Reworking an Antibody Fv Against Segregation and Condensation Protein B

The surface covered by this binder was built mostly from helices. Alanine, valine, leucine and phenylalanine side chains gave it greasy patches, glutamates and aspartates lay around them, and a short loop beside one helix left some backbone open to hydrogen bonding. The target was segregation and condensation protein B (ScpB) from Campylobacterales, possibly a single domain of it. ScpB proteins work with SMC complexes in organizing and separating bacterial chromosomes. Every structure and every outcome described here was computed; none was measured at the bench.

The binder was an antibody Fv, with a heavy chain (HC) and a light chain (LC). Residues were numbered sequentially along each chain, not by an antibody scheme.

Target sequence: MNDEEINIMVLLLAISKMENNETLKDVMFQLENAGAFSLKESKKLIKELKNNKLIIDDKLSFSGIQKAKEAEKFFKI
Starting binder: VH: EVKLVESGPELKKPGETVKISCKASGFNEYIDNINWVKQAPGKGLKWMGWIRLSKSQTTYADDFKGRFAFSLETSASTAYLQINNLKNEDTATYFCARLDVIGGALDYWGQGTTLTVSS VL: DIVMTQAPATLSVTPGDRVSLSCRASQSIGKYLYWYQQKSHESPRLLLKYAKKPASGIPSRFSGSGSGSDFTLTINSVEPEDVGMYYCQNNYPGLVTFGGGTKLEIK

A model of the two together, with the target as the first chain:
């Protein structure tokens, strides 16, 4: 599994834990500050996730939720 | 079960170098990093920066850009804090702590390493 | 450069009191505030994340409120074991910053 695949899993999992008044921007800044990956990388991955319909209207789609569950299992969290 | 065990107390003189270790177990190398936090005697907590376990990528707080270096020995699951050209003001307890990059919290802490720098 | 200001510096209480510890950020940090307890000669312990979510194993007497720039840690009924330092910490929109701390002590 390459670094981009890992970062996608991290991003999906982080989005899956968003609260109602939180934005994708909040998640991306938090990930950068925590040392996951840059804001630039997050923006690239968000575009990809939207193109693949894993994110719709700034929320996880059903398939996005399933991918986040796979990520949770992979990280054993 | 995340566990962080730091090296023992250090007594040094100004101008010397110290290397403090933080042995990490139970970490997920993909989503965890090690943060270093300084606490001078009787003072509050001061964040020094972090090192990402998967890539040895580092970030330093402004006050710690210079004489301070984080490193990682992945084969031993051990992070290091090196302080060069020690000064009396470096006298403090140094904590390592896990930051879960998804949760954003410092949820597991080492026991602290006390460093005393005196003539 | 975000400044985290905690008040009061020292809080002297009687067991059973309901107490509130203040943490103010110099600019909005949303919900990205974390509370820690540090007892004498111990490592810090995570109490609350996202301003109000208890960490695992934290007694229910600890609760948090606030968002944006003004946050409060409330201890509903103080116990003698709660003596120690309390720190707030943010990591948004900048890097990690701790407040100066509030010392909780028993009269």
């Amino acid at each position: 599994m390459n670094d981009e695949e890992i970062n996608i899993m991290v991003l999906l999992l982080a989005i899956s834990k968003m609260e109602n008044n939180e934005t994708l921007k909040d998640v991306m800044f938090q990930l950068e500050n925590a040392g996951a990956f840059s804001l630039k990388e997050s923006k690239k991955l968000i575009k990809e996730l939207k193109n693949n319909k894993l994110i719709i209207d700034d929320k996880l789609s059903f398939s996005g939720i399933q991918k986040a569950k796979e990520a949770e299992k992979f990280f054993k969290i | 079960e995340v566990k962080l065990v730091e090296s023992g107390p250090e007594l040094k003189k100004p101008g010397e170098t110290v290397k403090i270790s933080c042995k990490a177990s139970g970490f997920n190398e993909y989503i965890d990093n090690i943060n270093w936090v300084k606490q001078a005697p009787g003072k509050g907590l001061k964040w020094m920066g972090w090192i990402r376990l998967s890539k040895s990528q580092t970030t330093y707080a402004d006050d710690f850009k210079g004489r301070f270096a984080f490193s990682l020995e992945t084969s031993a699951s051990t992070a290091y804090l090196q302080i060069n050209n020690l000064k009396n003001e470096d006298t403090a307890t140094y904590f390592c702590a896990r930051l879960d990059v998804i949760g954003g919290a410092l949820d597991y802490w080492g026991q602290g390493t006390t460093l005393t720098v005196s003539s | 450069d975000i400044v985290m200001t905690q008040a009061p510096a020292t809080l002297s209480v009687t067991p059973g009191d309901r107490v509130s510890l203040s943490c103010r950020a110099s600019q909005s940090i949303g919900k990205y505030l974390y509370w820690y307890q540090q007892k004498s000669h111990e490592s810090p312990r995570l109490l609350l994340k996202y301003a109000k979510k208890p960490a695992s194993g934290i007694p229910s007497r600890f609760s948090g409120s606030g968002s944006g720039s003004d946050f409060t840690l409330t201890i509903n009924s103080v116990e003698p074991e709660d003596v120690g330092m309390y720190y707030c910490q943010n990591n948004y929109p900048g890097l990690v910053t701790f407040g100066g701390g509030t010392k909780l002590e028993i009269k």

In the starting model, HC Tyr30 and HC Ile31 lay against the target's Phe75, while HC Ile102 sat among the target's Leu13, Ala14 and Lys17. The side chain of HC Asn33 hydrogen-bonded to the backbone of the target's Ala34. On the light chain, Lys31 and Lys53 paired with the target's Glu22 and Glu19, and the third loop ran along the target's Asn33. Each variant below was compared with the best design so far, called the parent.

The first change was HC R52Q, in the second heavy-chain loop. Arg52 had hydrogen-bonded to the backbone of the target's Gly35 and rested against its Ala36. For the R52Q variant, the predicted strength of binding grew, and it became the parent. Gln52 kept the hydrogen bond to Gly35 but lost the contact with Ala36, and HC Lys55 gave up a salt bridge with the target's Asp3. LC Asn91 and LC Pro93 now lay against the target's Asn33. The contacts did not clearly explain the gain.

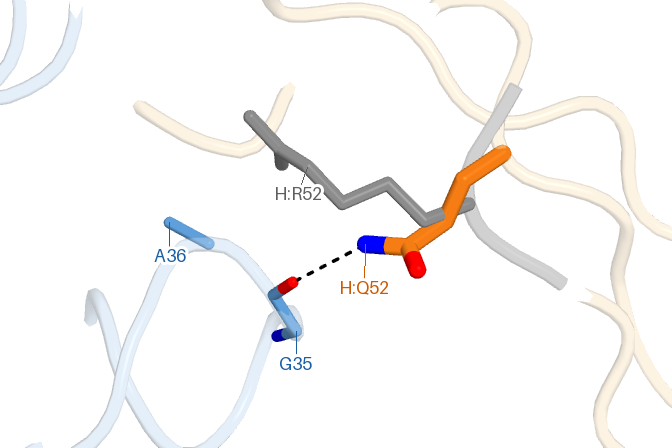
Close-up of HC R52Q with the target's Gly35 and Ala36; the old side chain is gray, the new one orange and the target's residues blue. Throughout, dashed lines are the polar contacts of just the one model drawn; the text follows the consensus of the predictions, so the two can differ.

HC V101R altered the third heavy-chain loop, where Val101 had nestled against the target's Ala34 and Ala36. The V101R variant was predicted to be a weaker binder than the parent, which was kept. Arg101 hydrogen-bonded to the backbone of Ala36 and still lay against that residue, but contact with Ala34 was gone. So were two neighboring contacts with Ala34, the hydrogen bond from HC Asn33 and the packing of HC Leu99. A long, charged side chain was probably a poor match for a spot lined by small, apolar alanines.

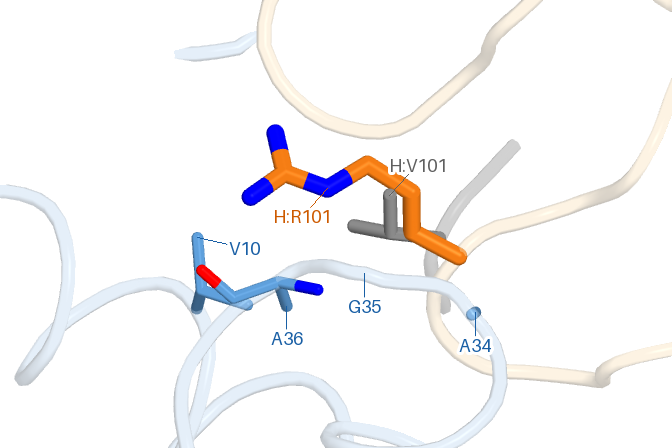
Close-up of HC V101R with the target's Val10, Ala34, Gly35 and Ala36.

LC P93A fell in the third light-chain loop, where Pro93 had touched the target's Glu32 and Asn33. The P93A variant probably bound the target about equally well, according to the prediction, and the parent stayed in place. Ala93 lost the proline's packing, but its backbone formed a hydrogen bond to the target's Asn33. One contact may simply have paid for the other.

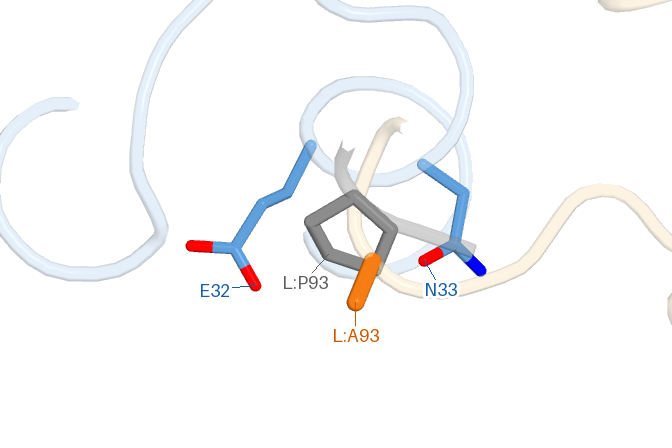
Close-up of LC P93A with the target's Glu32 and Asn33.

LC N91S lay two positions earlier in the same loop. Asn91 had packed against the target's Asn33. One would have expected the N91S variant, from its prediction, to bind just as tightly as the parent, and it was not carried forward. The shorter Ser91 made only a slight contact with Asn33, while LC Lys53 came to rest against the target's Glu19. The asparagine's contact was probably worth little here.

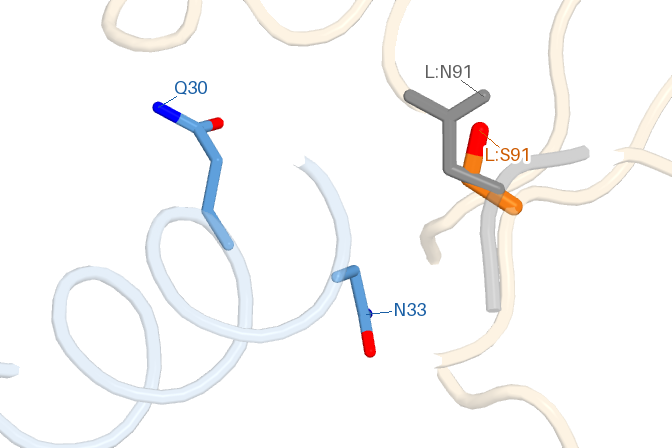
Close-up of LC N91S with the target's Gln30 and Asn33.

The next variant combined HC L99I with LC Y92M. HC Leu99 had packed against the target's Ala34, and LC Tyr92 had only grazed the target's Asn33. For the L99I + Y92M variant, the predicted strength of binding shrank, so the parent remained. Both new residues touched the same target residues as before, but HC Trp50 lost its contact with Ala34 and LC Pro93 its contact with Asn33. With two changes made at once, the loss could not be assigned to either.

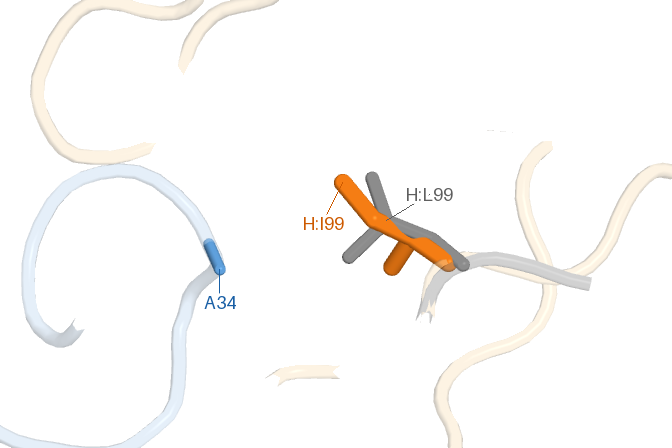
Close-up of HC L99I with the target's Ala34.

LC P93K returned to position 93, where the parent's proline touched the target's Glu32 and Asn33. The P93K variant was predicted to be a stronger binder than the parent and took its place. The backbone of Lys93 hydrogen-bonded to the target's Asn33, and the backbone of LC Gly94 did likewise. In exchange, HC Asn33 and HC Gln52 lost their hydrogen bonds to the target's backbone, and HC Trp50 lost its packing on Ala34. Alanine at 93 had made the same backbone bond without a predicted gain, so that bond alone was not a sufficient reason. Lysine's positive charge near the acidic Glu32 may have helped, although no salt bridge was seen.

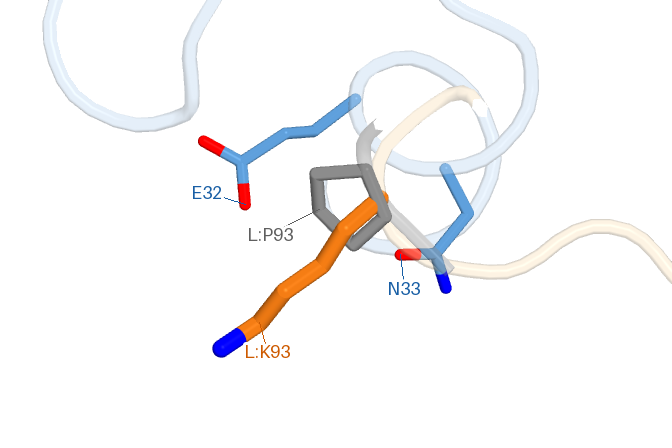
Close-up of LC P93K with the target's Glu32 and Asn33.

LC Y32V changed the first light-chain loop. Tyr32 had hydrogen-bonded to the target's Glu22 and packed against its Gln30. The Y32V variant probably bound the target worse, by the prediction, and the parent was retained. Val32 made only a light contact with the target's Asn33, and LC Lys31 lost its salt bridge with Glu19. New contacts did appear elsewhere, including a salt bridge between HC Lys55 and the target's Asp3, but they evidently did not compensate. Valine's side chain is smaller and cannot hydrogen-bond, which probably accounted for much of the loss.

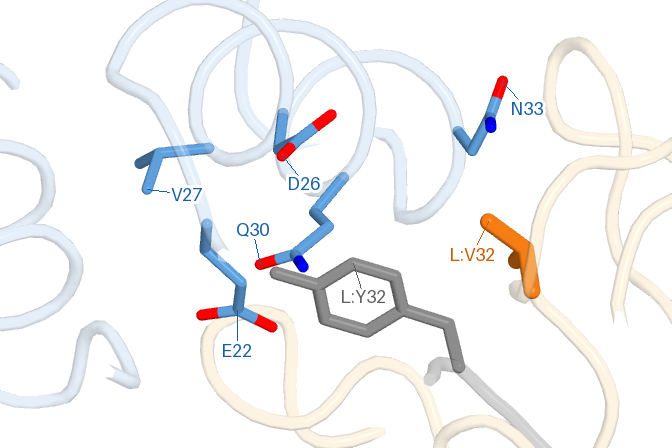
Close-up of LC Y32V with the target's Glu22, Asp26, Val27, Gln30 and Asn33.

A paired variant joined HC I31L to LC N91E. HC Ile31 had packed against the target's Phe75, and LC Asn91 against its Asn33. One would have expected the I31L + N91E variant, on the computed evidence, to bind more tightly than the parent, and it became the new parent. Leu31 touched both Val10 and Phe75 of the target, while Glu91 stayed against Asn33. HC Asn33 regained its hydrogen bond to the backbone of Ala34, and HC Leu99 and HC Val101 both packed on that alanine. Against this, LC Lys31 lost its salt bridge with Glu19 and LC Tyr32 its hydrogen bond to Glu22. The wider apolar contact of Leu31 was a plausible reason for the gain, but the two changes were not separated.

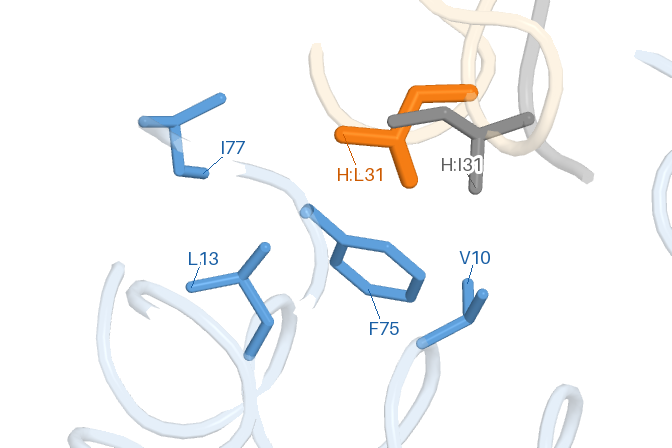
Close-up of HC I31L with the target's Val10, Leu13, Phe75 and Ile77.

LC G94Y put a large aromatic residue where Gly94 had shared a backbone-to-backbone hydrogen bond with the target's Asn33. For the G94Y variant, the predicted strength of binding shrank, and the parent was kept. Tyr94 preserved that bond and added packing on the target's Gly35. However, LC Tyr50 lost both its hydrogen bond to Gln30 and its packing there, and LC Lys93 moved off Glu32. The added bulk probably disturbed these neighbors.

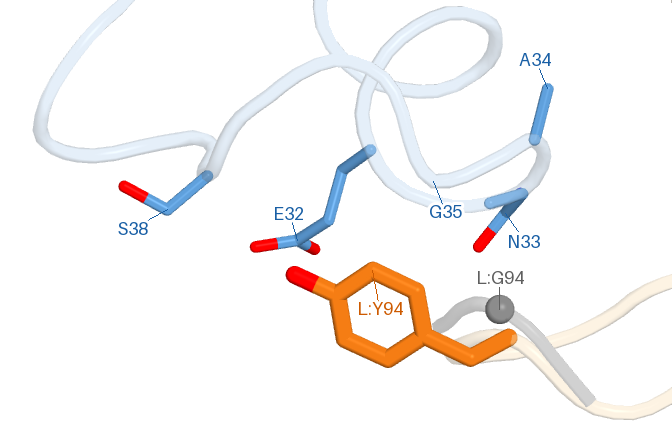
Close-up of LC G94Y with the target's Glu32, Asn33, Ala34, Gly35 and Ser38.

LC Y92I tested a position where the parent's tyrosine made only a slight contact with the target's Asn33. The Y92I variant was predicted to be no different from the parent in binding, and the parent stayed. Ile92 made the same slight contact, while LC Tyr34 lost a hydrogen bond to the target's Gln30. Tyr92's side chain probably contributed little, so replacing it cost little.

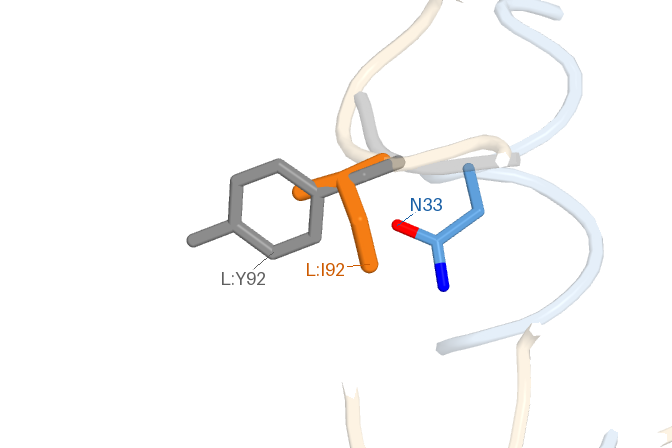
Close-up of LC Y92I with the target's Asn33.

The next variant carried two light-chain changes, A55E and E91Q. Ala55, in the second loop, had no steady contact with the target, whereas Glu91 packed against the target's Asn33. The A55E + E91Q variant probably bound the target worse, according to the model, and was set aside. Glu55 still made no steady contact, and Gln91 touched both Asn33 and Ala34. Yet LC Tyr32 lost its packing on the target's Phe29, and LC Tyr50 lost its hydrogen bond to, and packing on, Gln30. The contacts did not show which change was responsible.

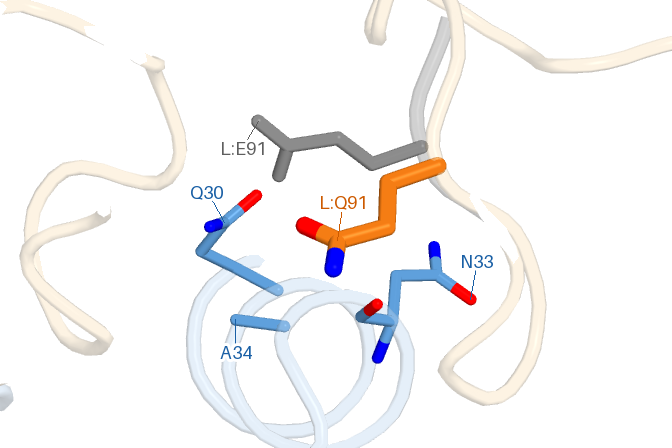
Close-up of LC E91Q with the target's Gln30, Asn33 and Ala34.

HC Q52R put arginine back at position 52. In the current parent, Gln52 had no steady contact with the target. One would have expected the Q52R variant, by prediction, to bind more tightly than the parent, and it was carried forward. Arg52 hydrogen-bonded to the backbone of the target's Gly35, and this recovered contact was a likely reason for the gain. In the earlier comparison both residues had made that bond, so the better choice at 52 seemed to depend on the rest of the interface.

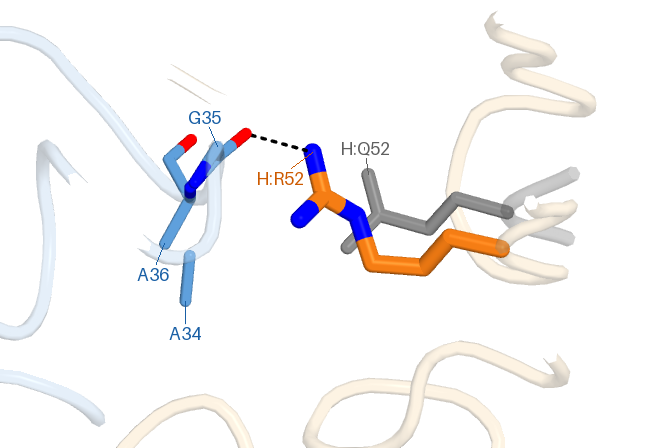
Close-up of HC Q52R with the target's Ala34, Gly35 and Ala36.

HC N33L was then combined with HC I102L. Asn33 had hydrogen-bonded to the backbone of the target's Ala34, and Ile102 had packed among Val10, Leu13 and Ala14. For the N33L + I102L variant, the predicted strength of binding shrank, leaving the parent unchanged. Leu33 only skimmed Ala34 and Gly35, and Leu102 kept Leu13 and Ala14 but lost Val10. HC Leu31 lost Val10 as well. Leucine's side chain cannot hydrogen-bond, which may have hurt at position 33, but this pair could not show how much each change cost.

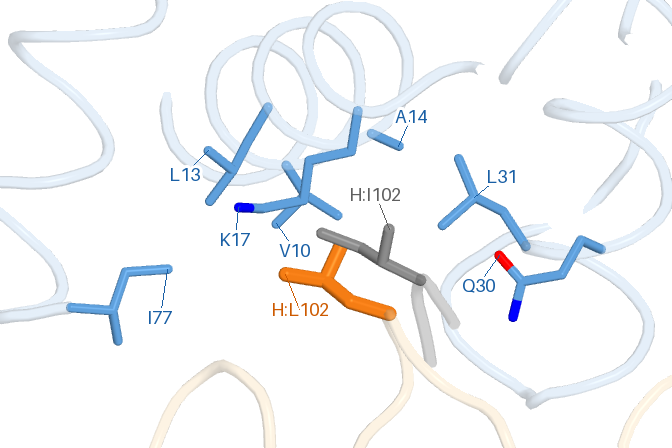
Close-up of HC I102L with the target's Val10, Leu13, Ala14, Lys17, Gln30, Leu31 and Ile77.

HC I102L was also made alone, replacing the isoleucine that touched Val10, Leu13 and Ala14. The I102L variant was predicted to be a weaker binder than the parent, which was kept. Leu102 again missed Val10, and HC Leu31 shifted from Val10 to Ile77. LC Lys31 lost its salt bridge with Asp26, and LC Tyr34 its hydrogen bond to Gln30. Both side chains are apolar and similar in size, so the difference probably lay in their shape. The single change showed that I102L was costly by itself; the share due to N33L stayed unknown.

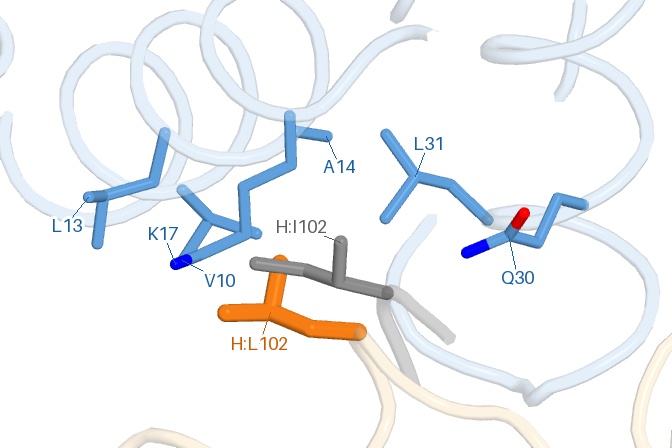
Close-up of HC I102L with the target's Val10, Leu13, Ala14, Lys17, Gln30 and Leu31.

Another variant paired HC I102L with LC Y92I. Ile102 held the same three target residues, and Tyr92 again made only slight contact with Asn33. The I102L + Y92I variant probably bound the target worse, by the prediction, and the parent stood. Leu102 and HC Leu31 both lost Val10, the backbone of HC Val101 lost its hydrogen bond to Gln30, and Ile92 touched Asn33 as lightly as tyrosine had. Since Y92I alone had been predicted neutral, I102L was the likelier source of the loss.

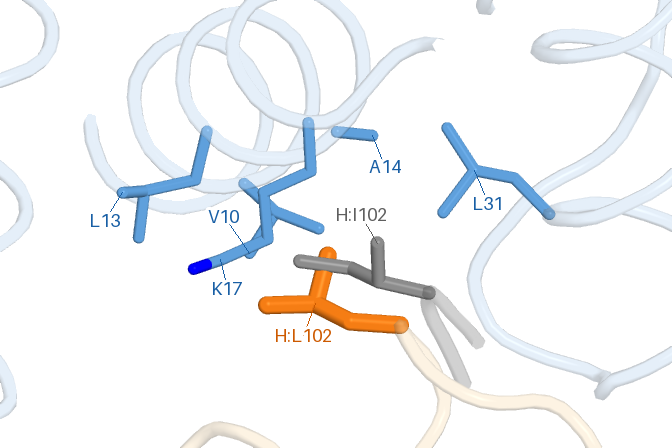
Close-up of HC I102L with the target's Val10, Leu13, Ala14, Lys17 and Leu31.

The overall best design was therefore the parent that emerged from HC Q52R. It differed from the starting binder by HC I31L, LC N91E and LC P93K, with HC position 52 back at arginine. It was predicted to be far better than the start, and its modelled interface was a confident one.

Final binder: VH: EVKLVESGPELKKPGETVKISCKASGFNEYLDNINWVKQAPGKGLKWMGWIRLSKSQTTYADDFKGRFAFSLETSASTAYLQINNLKNEDTATYFCARLDVIGGALDYWGQGTTLTVSS VL: DIVMTQAPATLSVTPGDRVSLSCRASQSIGKYLYWYQQKSHESPRLLLKYAKKPASGIPSRFSGSGSGSDFTLTINSVEPEDVGMYYCQNEYKGLVTFGGGTKLEIK

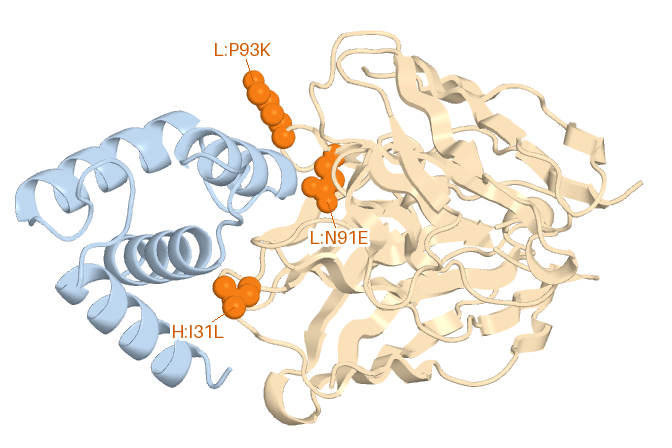
The whole final complex, with the target in pale blue, the binder in pale orange and the side chains that differ from the start as orange spheres.

Taken together, the predictions favored a binder that filled the target's greasy patches with apolar side chains of the right shape. At HC 102 they favored isoleucine, which reached Val10, Leu13 and Ala14; leucine lost ground in every variant that carried it. At HC 101 they favored a small apolar residue such as valine beside Ala34 and Ala36, and disfavored arginine. Leucine at HC 31 looked useful against Val10 and Phe75, and glutamate at LC 91 may have helped too, but these arrived together and their shares remained unknown.

Polar contacts mattered around the patches. LC 32 favored tyrosine over valine, and LC 93 favored lysine near Glu32, with proline and alanine about equal below it. LC 94 favored glycine, since tyrosine's bulk was predicted to hurt. HC 52 called for a side chain able to reach the backbone of Gly35, with the choice between arginine and glutamine depending on its surroundings. Asparagine at HC 33 and leucine at HC 99 were sensible to keep, though their replacements were tested only alongside other changes. LC 92 tolerated isoleucine and offered little to gain. The predictions therefore advised against placing long charged groups against the alanines, crowding the light chain's third loop, or giving up the contact with Val10.